Scientist: Which surface of the target does this nanobody cover?

Colleague: A patch of strands and neighbouring loops on a gammaproteobacterial protein containing a prolyl 4-hydroxylase alpha subunit Fe(2+) 2OG dioxygenase domain. Every verdict on binding here, like every structure, is computed rather than measured.

Scientist: I have both chains, numbered sequentially rather than by an antibody scheme.

Target: MALNVKTRILFYSKRLSIYLVRYPEGHKVVPHVDMVSEGRLYKLNCVLVKPKTGGEFTCEKNVFNLFGRVILFRPDLYQHRVSKIERGNRWLLSFALTQN

Starting nanobody: QVQLQESGGGTVQPGGSLKLSCSAAPEYTSRLLNTGWFRQAPGQEREFVAGINWFGRITYYADSVKGRFTISRDNAMNAVYLQMNSVKAEDTAVYYCAASERPDPFIEKEDVNYWGQGTQVTVSS

Here is the predicted structure of the unmutated complex.
């Protein structure tokens, strides 16, 4: 049974995508790299609501990380993950920018 | 409800190539889903192979297929393809098209919302 992740795409174009996402209790993101065919990928993740426990983002290297709330990183270069949400929900506003 | 249909399975010699296709319907609900491929060999658990995000720019590969398989997406046809090159005996499996409502990688079978019926790929000399 798939977990109830709700996603709303707020904007998308050739180079920029903006998503609002709700991750439920039990959700995790395994370690991975977001591969792109060419150019560079940046993500700016704004954690609007943190879960009570779990749901912690980690990345090998960030450009900027303000207390796990506003995170700018290169998902195409560095492995990243989110631990299992043990209690509560995680709400995320994500900006994905591709550059040549 | 989204319906996924695979095609292109068959027998291929080691080192050869094969292209799998997955079409999705109805288009309105399926075109915004992340899509990918899992496979299952006899006696094994269904495992992730490759995934592609709905706008076709971000891809994910299992280590065992990286560099040999390429996933691609044709939004006009509402179809996803898996190009299998340099195939090996261990690639023999039933390949399943999979789709997820998640915006991030859905590399575990529990993350999949919709499954196809599967297509057999057999690598034999």

What do the nanobody mutations I58R and Y60V do in the first round?

Colleague: In the CDR2 loop, Ile58 rests against target Asp34 and Leu41, while Tyr60 hydrogen-bonds to that aspartate. The pair ranks worse, with no reliable placement on the target. Arginine may suit the partly oily site poorly.

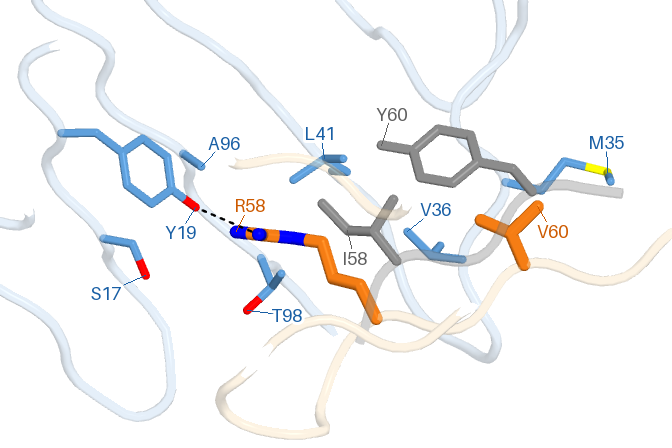
I58R and Y60V near target Met35 and Leu41, with old side chains gray, new ones orange and target residues blue. The close-ups each come from a single predicted structure, whose polar contacts are dashed; the description keeps to bonds found in a majority of the models.

Scientist: And R57M with E101G?

Colleague: CDR2's Arg57 hydrogen-bonds to the target's Thr98 and Lys14 backbone; CDR3's Glu101 grazes target Val5 and Thr7. The calculation disfavors the variant and leaves its position uncertain. Methionine cannot donate those bonds, which may contribute.

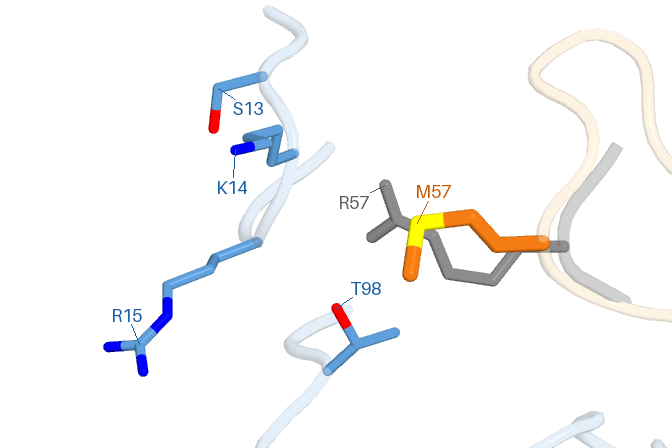
R57M beside target Lys14 and Thr98.

Scientist: What about D104S and P105V in CDR3?

Colleague: Asp104 hydrogen-bonds to target Tyr23, and Pro105 lies against target His32. This underperforms in silico, without a dependable pose. Losing either the charge or proline's rigidity could explain it.

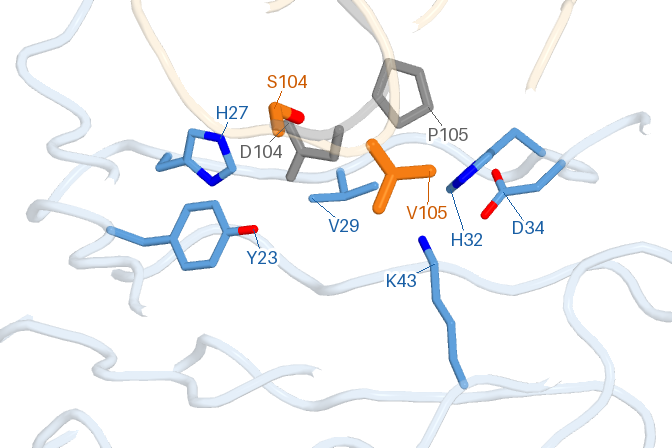
D104S and P105V, overlaid on the earlier pose, near target Tyr23 and His32.

Scientist: Y60A with D104K?

Colleague: The original side chains hydrogen-bond to target Asp34 and Tyr23, respectively. The variant ranks worse and cannot be placed confidently, perhaps because two loops lose polar anchors together.

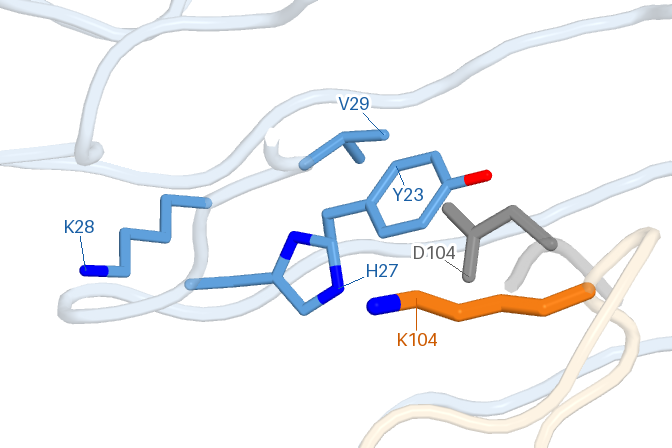
D104K, overlaid on the earlier pose, near target Tyr23 and Lys28.

Scientist: How do I58K and D111I fare?

Colleague: Ile58 touches target Asp34 and Leu41; CDR3's Asp111 just brushes target Ala2. They are disfavored by the calculation, with unresolved contacts. Position 58 may dislike long, positive side chains, though neither substitution there comes alone.

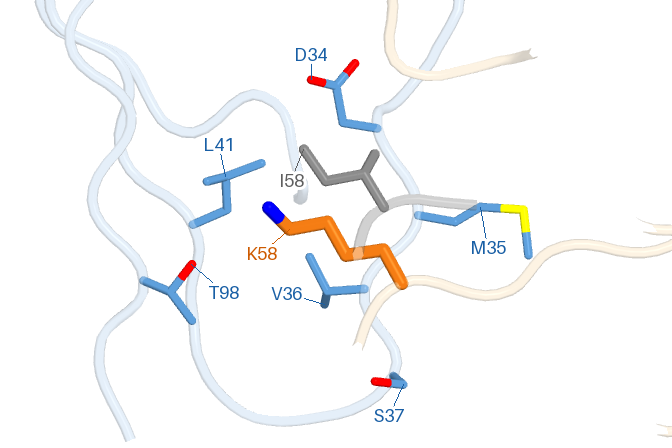
I58K near target Asp34 and Leu41.

Scientist: R102T with I107F?

Colleague: In CDR3, Arg102 meets the target's Val5 and hydrogen-bonds to its His27, while Ile107 touches its Val30. This ranks about the same, so the starting design remains the current lead. Thr102 keeps only the Val5 contact, Phe107 finds no steady partner, and some packing elsewhere disappears. Nanobody Phe106 now meets target Val30, possibly compensating.

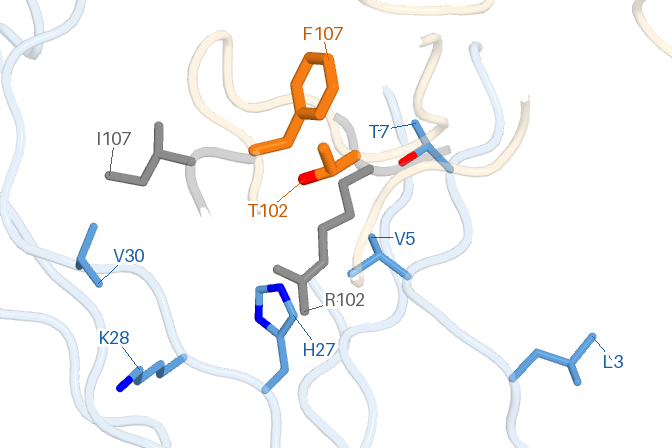
R102T and I107F near target Val5, His27 and Val30.

Scientist: D104L and E108T?

Colleague: Asp104 bonds to target Tyr23, and CDR3's Glu108 leans on target Val30. The pair underperforms in silico, its geometry unclear. Leucine roughly matches aspartate's shape, so lost polarity may matter.

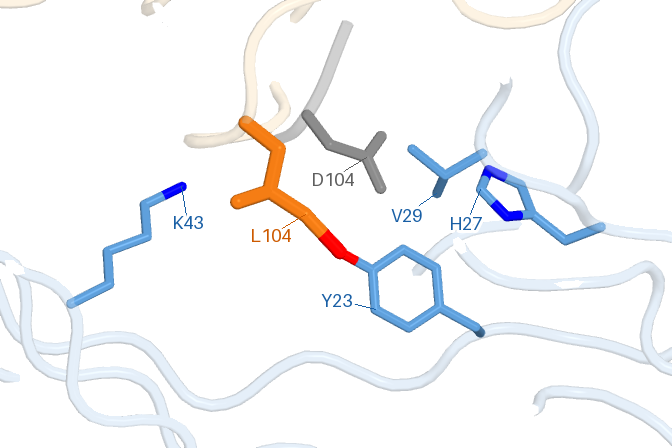
D104L near target Tyr23 and Val29.

Scientist: What if F55Y accompanies D104K?

Colleague: CDR2's Phe55 skims target Ser17 and Tyr19, while Asp104 holds target Tyr23. This ranks worse, with no trustworthy pose. Charge reversal is a plausible cause, but the added hydroxyl cannot be excluded.

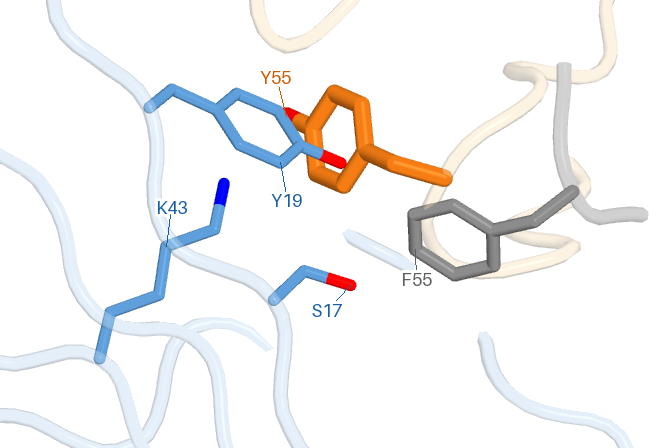
F55Y, overlaid on the earlier pose, near target Ser17 and Tyr19.

Scientist: And turning acids into amides, with E108Q and D111N?

Colleague: Glu108 contacts target Val30; Asp111 hardly reaches target Ala2. The calculation disfavors the mutations and settles on no arrangement. Since the shapes change little, CDR3's negative charge may be useful.

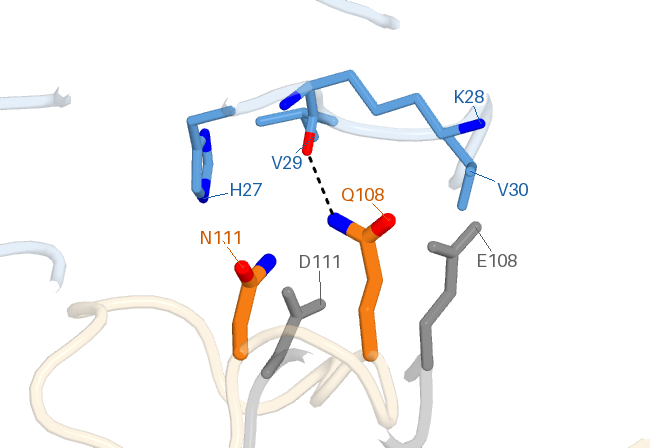
E108Q and D111N near target His27, Lys28 and Val30.

Scientist: D104F alone?

Colleague: It replaces the carboxylate bonded to target Tyr23, and underperforms in silico. No clear pose emerges, but this isolates position 104: an aromatic ring apparently cannot substitute for the acid.

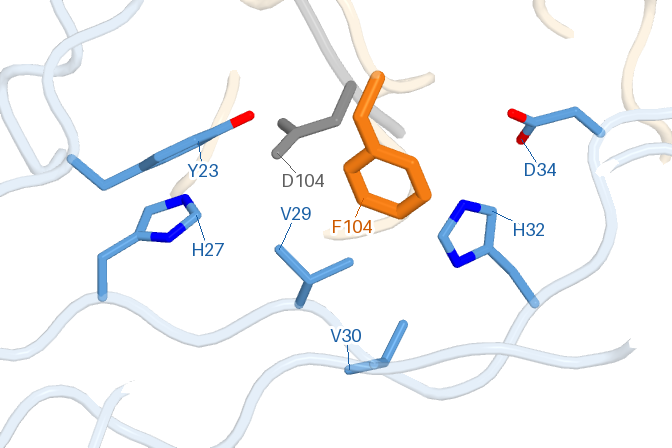
D104F near target Tyr23 and His32.

Scientist: E101N with D104W?

Colleague: Glu101 lightly touches target Val5 and Thr7, and Asp104 bonds to target Tyr23. The combination ranks worse, its placement uncertain. Tryptophan probably shares phenylalanine's difficulty.

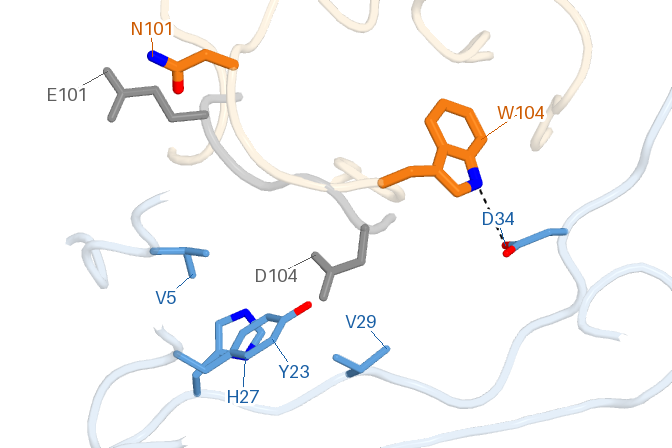
D104W and E101N near target Val5 and Tyr23.

Scientist: Y60Q alone?

Colleague: Tyr60 lies against target Asp34 and hydrogen-bonds to it. The mutation ranks better and gives us the current lead. Gln60 bonds to the backbone of target Val33, while nanobody Leu33 and Phe55 gain contacts with target Thr7 and Tyr12, respectively. A flexible amide may suit this loop, offering hydrogen bonds that valine and alanine cannot.

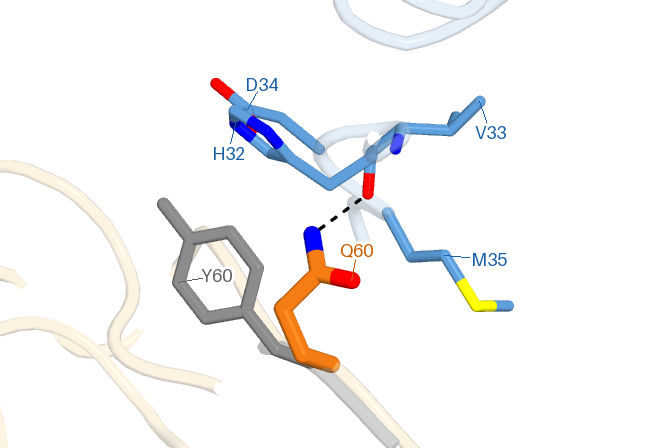
Y60Q beside target Val33 and Asp34.

Scientist: On that background, P103I and D104I?

Colleague: CDR3's Pro103 nestles against target Thr7, Tyr19 and Val21, next to Asp104's bond with target Tyr23. This ranks far worse and lacks a credible pose. Two branched side chains may distort the loop while removing its acid.

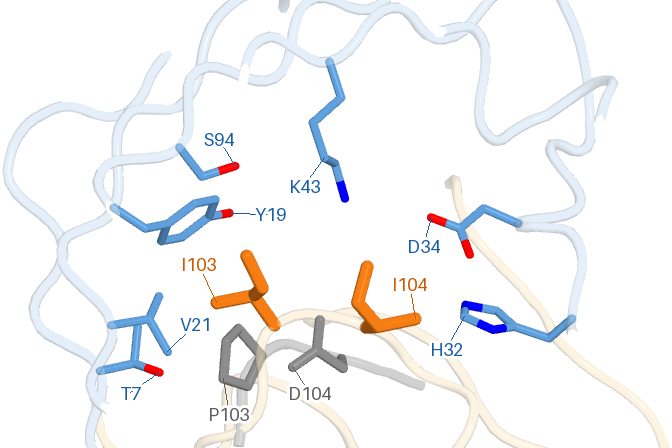
P103I and D104I near target Thr7, Tyr19 and Val21.

Scientist: What does L33N do in CDR1?

Colleague: Leu33 touches target Thr7. The mutation is disfavored by the calculation. Asn33 retains that contact, but nanobody Asp104 loses its packing against target Tyr23, suggesting that leucine indirectly supports CDR3.

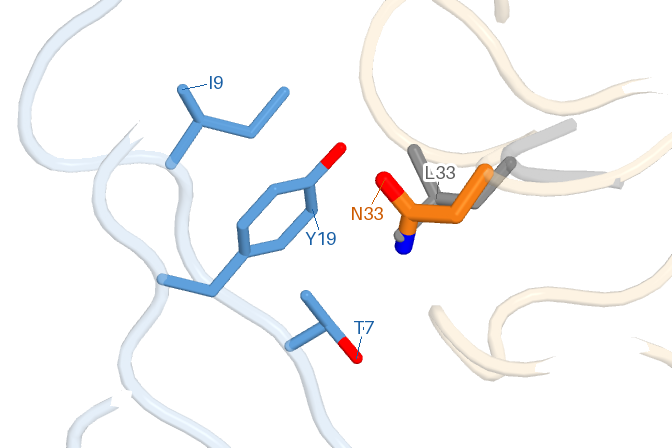
L33N near target Thr7 and Ile9.

Scientist: D104I with E108F?

Colleague: In the current lead, Asp104 bonds to target Tyr23, and Glu108 touches target Val30 and forms a salt bridge with target Lys28. The variant underperforms greatly in silico, with no assured placement. Hydrophobic replacements presumably forfeit both polar interactions.

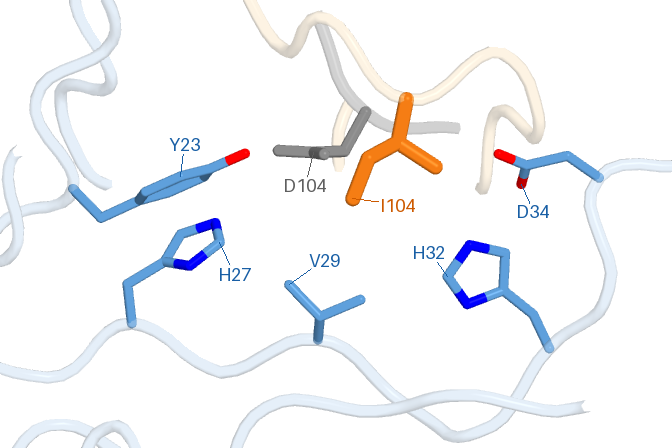
D104I near target Tyr23 and Val29.

Scientist: D104E with N113Q?

Colleague: Asp104 has its bond to target Tyr23, and CDR3's Asn113 only grazes target Ala2 and Leu3. The pair ranks far better and is carried into the current lead. Glu104 keeps the bond and also reaches target Val29; Gln113 hydrogen-bonds to the backbone of target Leu3 and Val5. Nanobody Arg57 gains a backbone bond with target Ser37, although nanobody Arg31 approaches the like-charged target Lys6. Each mutation adds a methylene, so longer reach with unchanged chemistry may help, but neither earns separate credit.

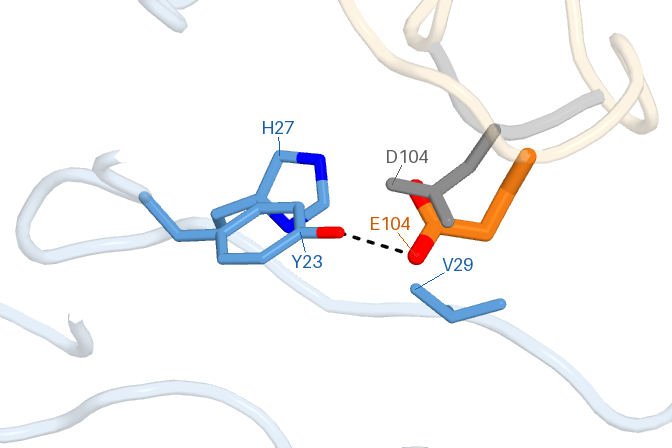
D104E near target Tyr23 and Val29.

Scientist: W54R with I107F?

Colleague: CDR2's Trp54 covers target Ile9 and Tyr12, and Ile107 now contacts target Val30 and His32. The pair is favored by the calculation and kept. The pose shifts: Arg54 scarcely reaches Tyr12, Phe107 spans target Val29, Val30 and His32, and nanobody Phe55 gains target Ser13 and Lys14. Nanobody Arg31 also leaves target Lys6. The benefit may lie in this rearrangement, since I107F earlier brings no gain alongside R102T.

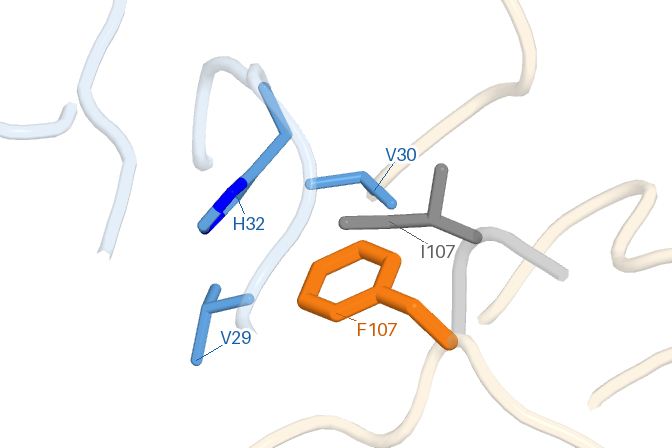
I107F beside target Val29, Val30 and His32.

Scientist: Which design is best overall?

Colleague: The one carrying W54R, Y60Q, D104E, I107F and N113Q. It ranks far better than the start, with a confidently predicted interface.

Its sequence: QVQLQESGGGTVQPGGSLKLSCSAAPEYTSRLLNTGWFRQAPGQEREFVAGINRFGRITQYADSVKGRFTISRDNAMNAVYLQMNSVKAEDTAVYYCAASERPEPFFEKEDVQYWGQGTQVTVSS

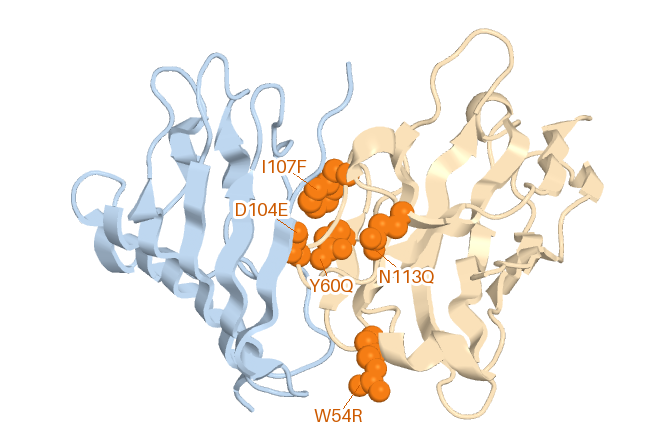
The final complex, with the target pale blue, the nanobody pale orange and mutated side chains as orange spheres.

Scientist: So what does this target want from a binder?

Colleague: In CDR3, the predictions favor an acid at 104. In the final pose, Glu104 hydrogen-bonds to target Thr7 instead of Tyr23, so its partner can vary. Beside it, Pro103 fits against target Thr7, Ile9, Tyr12 and Tyr19. Hydrophobic Phe107 covers the loop around target Val30, while acidic Glu108 and Asp111 engage target Lys28 and His27, respectively.

Elsewhere, they favor nonpolar Leu33 and Phe55 against target Tyr12, Ile58 against target Leu41, and an amide at 60, now bonded to target Asp34. Nanobody Arg57 and Thr59 pair backbone to backbone with target Ser37 and Met35.

They argue against replacing the acid at 104 or putting asparagine at 33. With less certainty, because those mutations come paired, they also discourage positive charge at 58, neutralizing 108 and 111, and giving up Arg57 or Pro103.